User: The target is general stress protein CsbD from a Betaproteobacteria bacterium: MEWHRIAGDWQHFKGNALRHWRRLTAEQVDAIAGKRAELASEIQQAYRLSSEQAEKQLTAWQQAQKERQPLK

The starting antibody Fv, numbered sequentially along each chain: VH: EVQLQQSGAELVKPGSSVKISCKTSGDSFTDLFINWVKQSHGKSLEWIGNIDPEDGFTRYNQKFKGKATLTVDKSSSTAYIQLNSLTSEDSAVYYCARQKLPDESTLSRPMYYWGQGTTLTVSS VL: DIVMTQSPASLSASVGDTVTITCRASEFIYNYLTWYQQKQGGSPQLLVYAASNLADAVPSRFSGSGSGTQFSLKINRLQPEDFGTYYCQHTAFGLSAFGGGTKLEIK

The predicted pose of the binder on its target:
């Protein structure tokens, strides 16, 4: 999924991020406001990762995201 | 149904340590964070800290750093709090509680399920 | 640290009364405010989460309101089973703290 679609529906995708990176807080993810570089930075800090390692996780997570299901 | 069963009451001497257990059933052990709460007789609730049972990551109330250590054992679905260097001020009821993970509707993380409490008495 | 200031510390009321309990946070906590009821001899029980959402099976005579730093719990038409101690709690910033509690006693 392209990032602009994630950013455009950040209310939904911030919950997915919190379930995936359980060390992040709701306030951190909310303040990110769909900005990819800021999410990468928070992942790097919370998990003590290099920027390359955090980017790898974020890319994999981004590729795994699906559109919100509008109906059953 | 999620149930939290805590270990029994403890009577211990000052300067010792104690380990209180909280066994969960009814849900996946790793789905919910486990919190510990202290209540001294006639006093308010105090949050001690929480632990993520998936990877053991902990957060503590600064007041309890060095006093309390939170751990989990996935194989037995049990969380533990260890209290060190006990004094009479550590005498209280200790609760474990399961905190819901964030979902689509809310990022608030209420403590839905509570153990029955474990009374600790530190007596000289 | 975020301090939760709860008032009043105790309250005497009669069956049928309406009461309001307040909770103030020392910092902005959005709506990450929860209310619990604790009856004597029991564990705390969830009443209201996210400032205003009633937990399952909680009677509609309970209501929560507020956001940011100022929060209230209102109990309409008090029933005998409503007497006990009420606590507010924040869950902001990955941490938590409780208010001092409000003991609600029968007049």
């Amino acid at each position: 999924m392209e990032w602009h679609r994630i950013a455009g529906d950040w209310q939904h995708f911030k919950g997915n991020a919190l379930r995936h990176w359980r060390r992040l807080t709701a306030e951190q993810v909310d303040a990110i406001a769909g900005k990819r570089a800021e999410l990468a930075s928070e992942i790097q800090q919370a998990y003590r990762l290099s920027s390359e390692q955090a980017e790898k996780q974020l890319t994999a997570w981004q590729q795994a995201q699906k559109e919100r299901q509008p109906l059953k | 149904e999620v149930q939290l069963q805590q270990s029994g009451a403890e009577l211990v001497k000052p300067g010792s340590s104690v380990k209180i257990s909280c066994k969960t059933s009814g849900d996946s052990f790793t789905d919910l964070f486990i919190n510990w709460v202290k209540q001294s007789h006639g006093k308010s609730l105090e949050w001690i800290g929480n632990i993520d049972p998936e990877d053991g990551f902990t957060r503590y109330n600064q007041k309890f750093k060095g006093k309390a250590t939170l751990t989990v054992d996935k194989s037995s679905s049990t969380a533990y709090i260890q209290l060190n260097s006990l004094t009479s001020e550590d005498s209280a009821v200790y609760y474990c509680a399961r905190q819901k993970l964030p979902d689509e509707s809310t990022l608030s993380r209420p403590m839905y399920y509570w153990g029955q409490g474990t009374t600790l008495t530190v007596s000289s | 640290d975020i301090v939760m200031t709860q008032s009043p510390a105790s309250l005497s009321a009669s069956v049928g009364d309406t009461v309001t309990i307040t909770c103030r946070a020392s910092e902005f906590i959005y709506n990450y405010l929860t209310w619990y009821q604790q009856k004597q001899g029991g564990s705390p029980q969830l009443l209201v989460y996210a400032a205003s959402n009633l937990a399952d099976a909680v009677p509609s005579r309970f209501s929560g309101s507020g956001s940011g730093t100022q929060f209230s719990l209102k109990i309409n038409r008090l029933q005998p089973e409503d007497f006990g101690t009420y606590y507010c709690q924040h869950t902001a910033f990955g941490l938590s703290a409780f208010g001092g509690g409000t003991k609600l006693e029968i007049k």

All structures and outcomes here come from computation, not from measurement.

Does heavy D55A with light Y32V/A92K make this binder stickier?

Advisor: No, it is predicted to be far less sticky. In the parent, heavy Asp55 in CDR-H2 forms a salt bridge with target Arg23, light Tyr32 in CDR-L1 rests against target Ala26 and Glu27, and light Ala92 grazes that glutamate. The mutant has no reliable pose, perhaps from losing both charge pairing and aromatic packing.

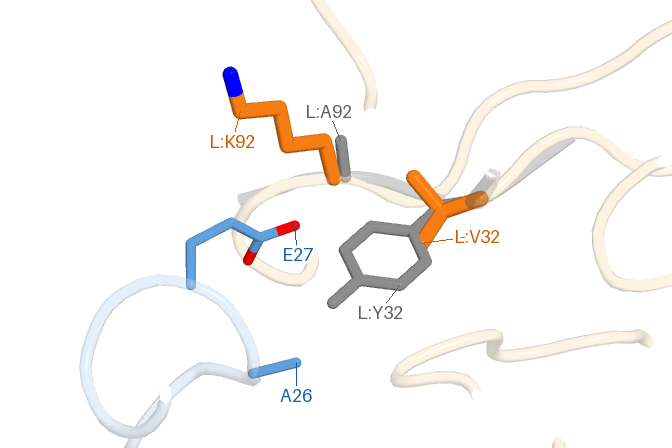
Light Y32V/A92K overlaid on the parent's pose near target Ala26 and Glu27, with old side chains gray, new ones orange and target residues blue. Dashes in these pictures mark polar contacts in a single prediction; the text goes by what most predictions agree on, which may be fewer bonds.

User: Judge heavy F33Y/D55Y/P102E: does binding drop?

Advisor: Yes, predicted binding drops steeply, with no dependable pose. The edits alter Phe33 in CDR-H1, which lies against target Arg22, remove the Asp55 charge, and replace Pro102 in CDR-H3, which touches target Leu18 and hydrogen-bonds through its backbone to target Arg19. Their effects cannot be separated.

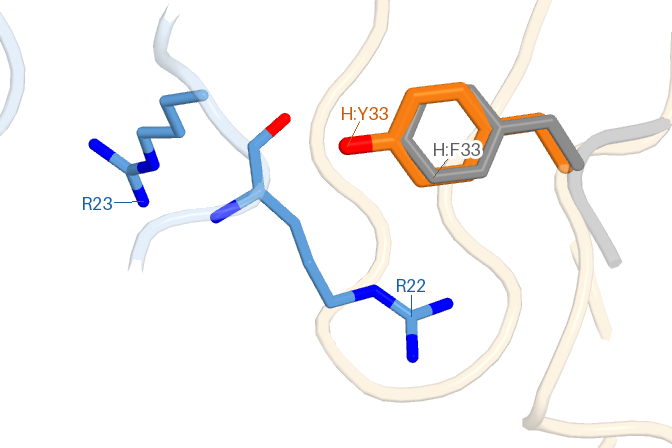
Heavy F33Y overlaid on the parent's pose near target Arg22 and Arg23.

User: Is heavy D52E/P53A/L107I deleterious?

Advisor: Yes, it is predicted to be severely deleterious, and the pose is uncertain. In the parent, heavy Asp52 pairs with target Arg22, Pro53 brushes it, and Leu107 in CDR-H3 nestles against target Lys14, Leu18 and Ala26. Even conservative edits change reach and branching, which may matter here.

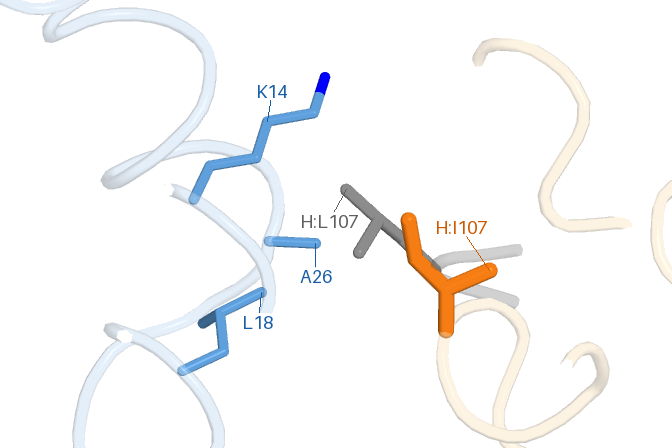
Heavy L107I overlaid on the parent's pose near target Lys14, Leu18 and Ala26.

User: Does light Y30N hurt binding?

Advisor: No, it helps in the predictions, and this mutant becomes the parent. Light Tyr30 in CDR-L1 leans on target Glu27, whereas the smaller asparagine makes no lasting contact. The ring seems dispensable, but the contacts do not explain the gain.

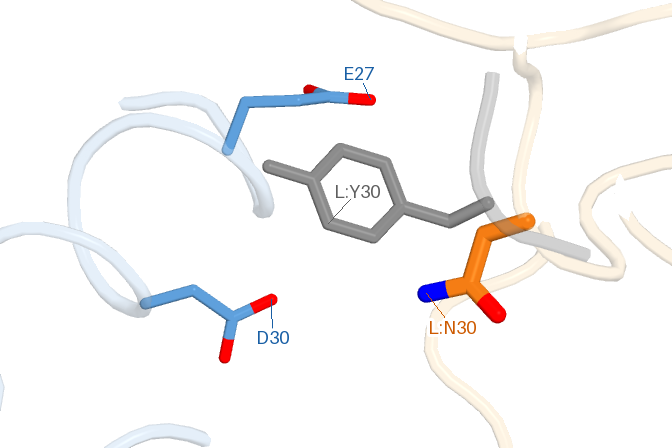
Light Y30N near target Glu27 and Asp30.

User: Does heavy D31E/F57L/E104Q/L107D reduce the hold on the target?

Advisor: Yes, the modelled hold is greatly reduced, with no convincing pose. In the parent, heavy Asp31 skims target Arg22, Phe57 lies against target Arg23, and Glu104 hydrogen-bonds to target His12. Placing a charge where Leu107 meets the nonpolar target Leu18 and Ala26 is one plausible cost.

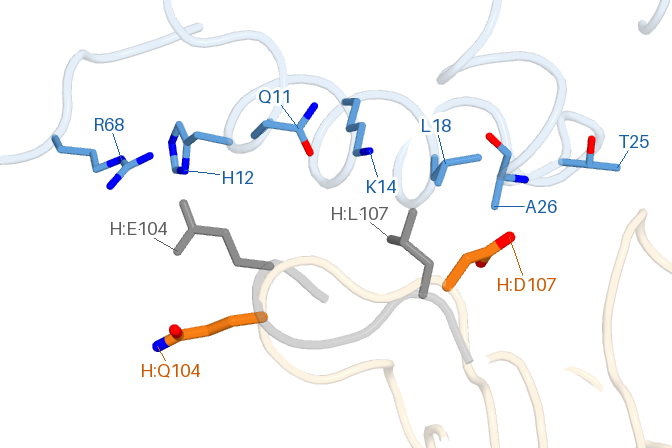
Heavy E104Q/L107D overlaid on the parent's pose near target His12, Leu18 and Ala26.

User: Is heavy F33Y/L101I/P102G harmful or helpful?

Advisor: Very harmful, the predictions suggest. Tyr33 stays against target Arg22 and adds a hydrogen bond to its backbone, but heavy positions 101 and 54 stop packing on that arginine. Gly102 loses proline's contacts with target Leu18 and Arg19, and its flexibility may loosen CDR-H3.

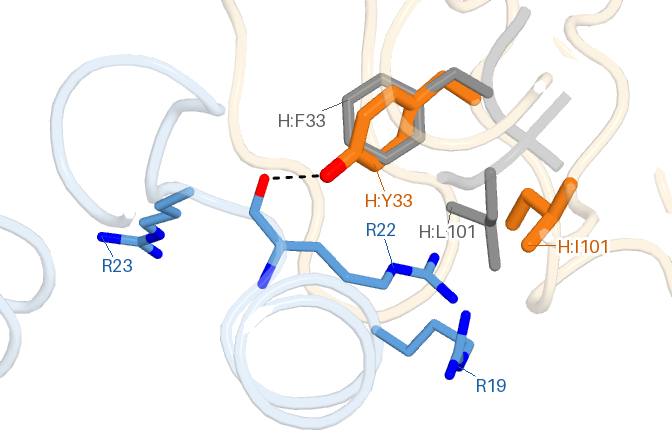
Heavy F33Y/L101I near target Arg19, Arg22 and Arg23.

User: Does heavy D52W/D55Y with light Y32K make it stickier?

Advisor: No, it is expected to be much less sticky, with no settled pose. Bulky neutral rings cannot replace the aspartates' salt bridges to target Arg22 and Arg23, a likely cost. Lysine also replaces the light-chain ring resting on target Ala26.

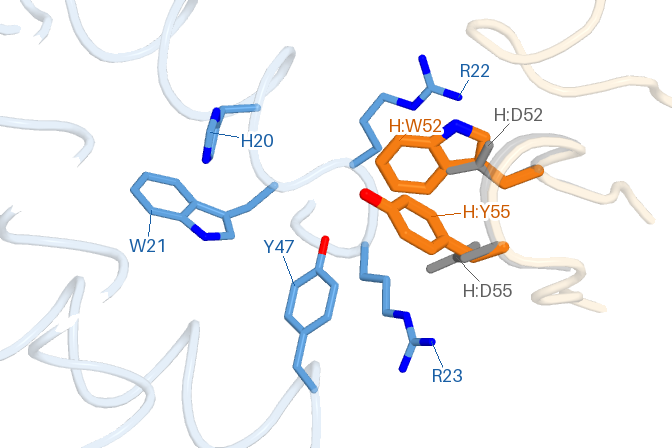
Heavy D52W/D55Y overlaid on the parent's pose near target Arg22 and Arg23.

User: Judge heavy F33I/L107F with light Y32E: does binding drop?

Advisor: Yes, computed binding drops sharply, and the pose is unresolved. The edits remove rings from beside target Arg22 and Ala26 and add bulk beside target Leu18. The new glutamate might also be repelled by target Glu27 and Asp30.

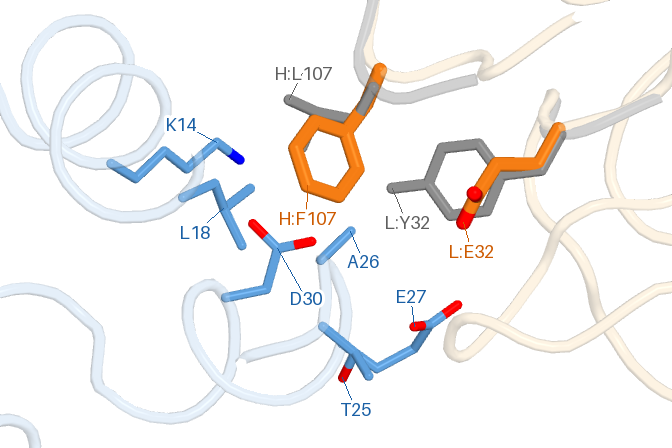
Heavy L107F and light Y32E overlaid on the parent's pose near target Leu18, Ala26, Glu27 and Asp30.

User: Is heavy D55L/R59Y/L101Y deleterious?

Advisor: Yes, strongly so in the predictions, with no trustworthy pose. In the parent, heavy Asp55 binds the side chain of target Arg23, Arg59 binds its backbone, and Leu101 touches target Arg22. Disturbing both polar grips on Arg23 could explain the loss.

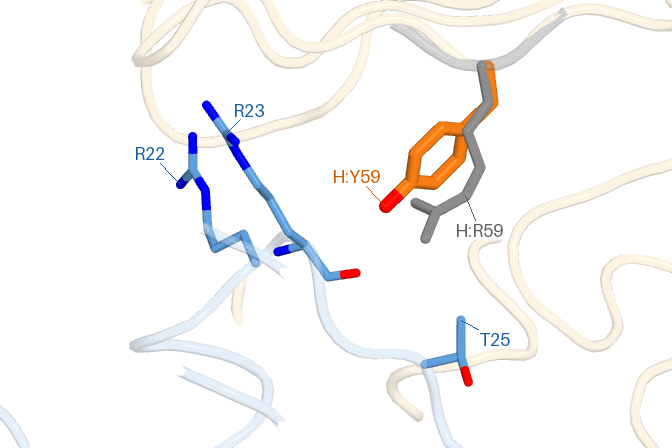
Heavy R59Y overlaid on the parent's pose near target Arg22, Arg23 and Thr25.

User: Does heavy F57Y hurt binding?

Advisor: No, predicted binding is essentially unchanged, so the parent stays. Either ring at this CDR-H2 position lies against target Arg23, and the added hydroxyl finds no evident target partner.

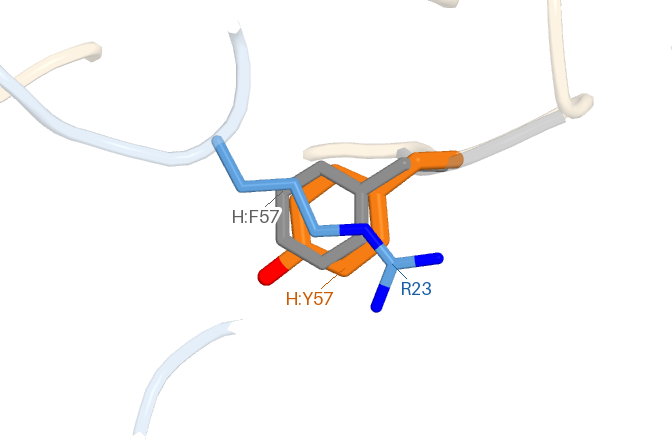
Heavy F57Y beside target Arg23.

User: Does light A92Y reduce the hold?

Advisor: Yes, the predicted hold is far weaker. Like alanine, tyrosine at this CDR-L3 position only grazes target Glu27. Meanwhile heavy Glu54 loses its packing on target Arg22, and heavy Pro102 its hydrogen bond to target Arg19. In these surroundings, the ring may shift the binder without gaining any grip.

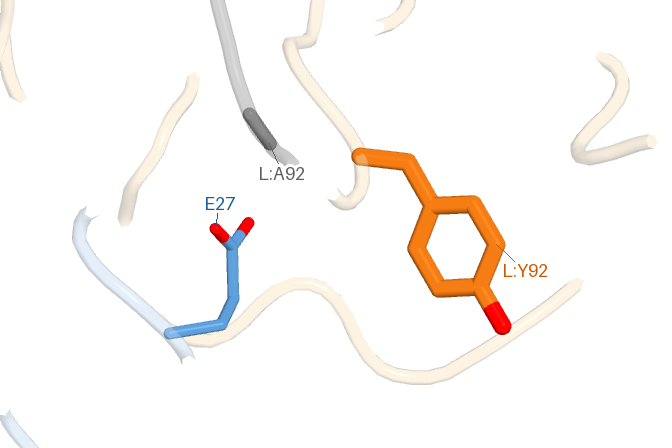
Light A92Y beside target Glu27.

User: Is heavy D103E/L107I with light F93L harmful or helpful?

Advisor: Very harmful, as modelled, and the pose is doubtful. In the parent, heavy Asp103 brushes target Arg19, heavy Leu107 meets target Leu18 and Ala26, and light Phe93 contacts target Glu27 through its ring and backbone. These mild edits give no clear culprit.

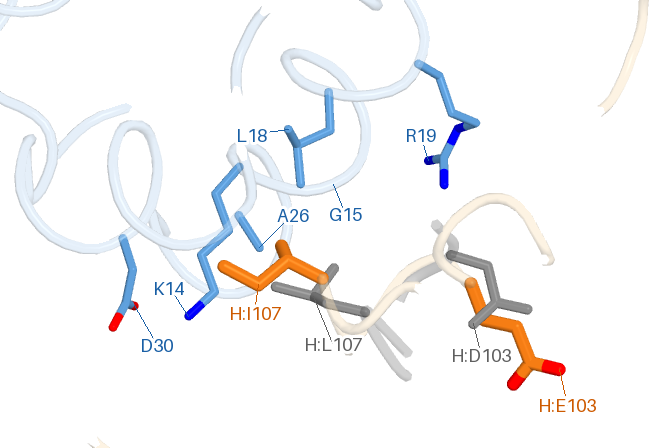
Heavy D103E/L107I near target Leu18, Arg19 and Ala26.

User: Does heavy F57I make it stickier?

Advisor: No, it is predicted to be far less sticky, with no reliable pose. Since tyrosine is tolerated here, target Arg23 probably favors a flat aromatic face, which branched isoleucine cannot offer.

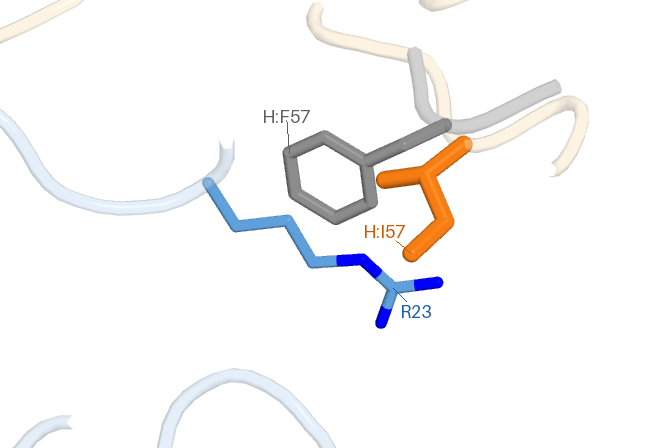
Heavy F57I overlaid on the parent's pose beside target Arg23.

User: Judge heavy P102F/E104D with light F93S: does binding drop?

Advisor: Yes, predicted binding drops. Heavy position 104 trades its contacts with target His12 for a salt bridge to target Arg19, but Phe102 loses proline's hold on target Leu18 and Arg19. Light Ser93 keeps the backbone hydrogen bond to target Glu27 without the packing. The new bridge apparently cannot offset these losses.

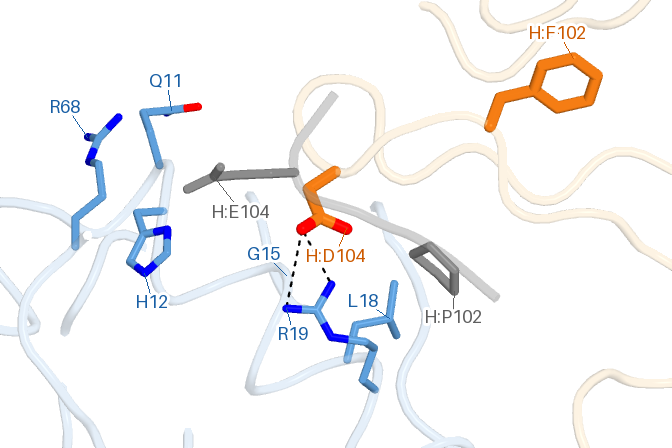
Heavy P102F/E104D near target His12, Leu18 and Arg19.

User: Is heavy F57Y/D103K with light A92Y/F93S deleterious?

Advisor: No, it is predicted to be advantageous, and becomes the parent. Heavy Tyr57 stays against target Arg23, and heavy position 103 gains a backbone hydrogen bond to target Arg19. Light Tyr92 now packs against target Ala26 and Glu27 and bonds to the latter backbone to backbone, while Ser93 only skims the target.

Elsewhere, light Asn30 hydrogen-bonds to target Asp30, heavy Arg109 reaches the backbone of target Arg22, and heavy Leu107 touches target Val29, though heavy Glu54 loses its packing. Shrinking light position 93 may make room for the tyrosine that fares badly alone, but no mutant isolates that pair.

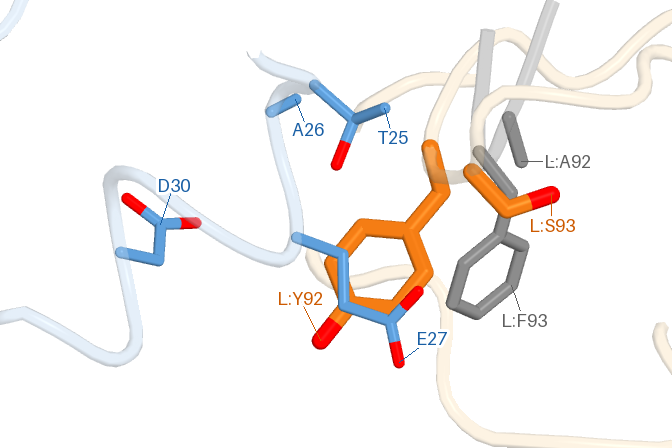
Light A92Y/F93S near target Thr25, Ala26, Glu27 and Asp30.

User: Does heavy T30K/L107A/M111I hurt binding?

Advisor: No, it is predicted to help, and the edits are kept. Lys30 loses threonine's backbone hydrogen bond to target Arg22, and position 111 has no stable target contact before or after. Ala107 still meets target Lys14 and Ala26 but leaves Leu18 and Val29, while heavy Ser105 gains hydrogen bonds to the backbone of target His12 and Asn16. The smaller side chain may let CDR-H3 settle against that helix, though no edit can claim sole credit.

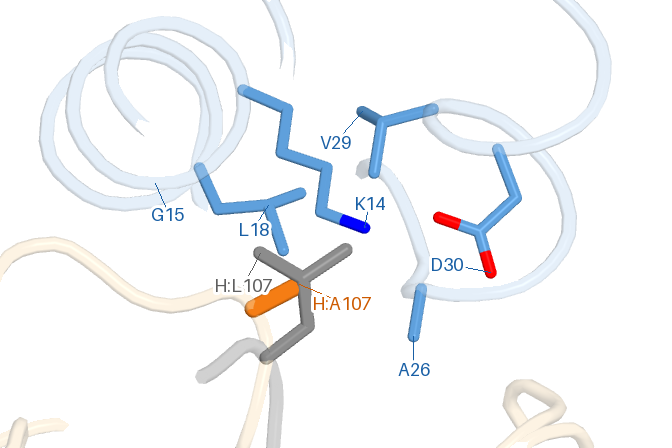
Heavy L107A near target Lys14, Leu18, Ala26 and Val29.

User: Which design is best overall?

Advisor: The one carrying heavy T30K/F57Y/D103K/L107A/M111I and light Y30N/A92Y/F93S. It has a confidently modelled interface and is predicted to bind far better than the start: VH: EVQLQQSGAELVKPGSSVKISCKTSGDSFKDLFINWVKQSHGKSLEWIGNIDPEDGYTRYNQKFKGKATLTVDKSSSTAYIQLNSLTSEDSAVYYCARQKLPKESTASRPIYYWGQGTTLTVSS VL: DIVMTQSPASLSASVGDTVTITCRASEFINNYLTWYQQKQGGSPQLLVYAASNLADAVPSRFSGSGSGTQFSLKINRLQPEDFGTYYCQHTYSGLSAFGGGTKLEIK

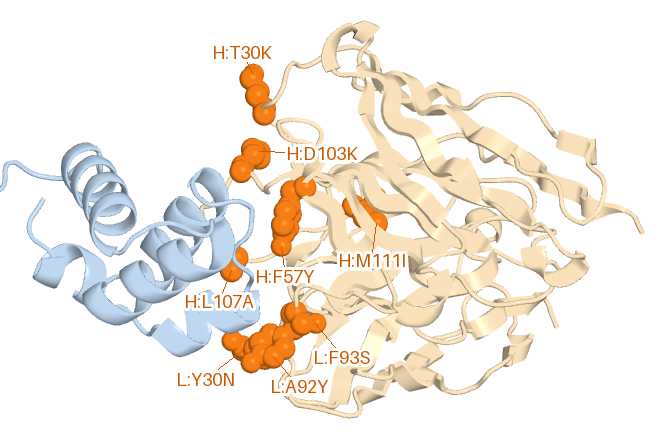
The final complex, with the target pale blue, the binder pale orange and changed side chains as orange spheres.

User: What does this target want from a binder?

Advisor: The predictions favor gripping the target's loop arginines with acids and rings: heavy Asp52 and Phe33 at Arg22, and heavy Asp55 and an aromatic position 57 at Arg23. Heavy Arg59 and Arg109 donate hydrogen bonds to that loop's backbone.

On the flanking helices, they favor small heavy-chain residues, with Ser105 bonding to target His12 and Asn16 and Ala107 against target Lys14 and Ala26. Light Asn30 and Tyr32 offer hydrogen bonds to target Asp30, and light Tyr92, with a small neighbor at 93, covers target Glu27.

They disfavor isoleucine at heavy 57 and light A92Y on its own. Replacing heavy Asp52, Asp55 or Pro102, or light Tyr32, also looks risky, although that evidence comes only from combined edits.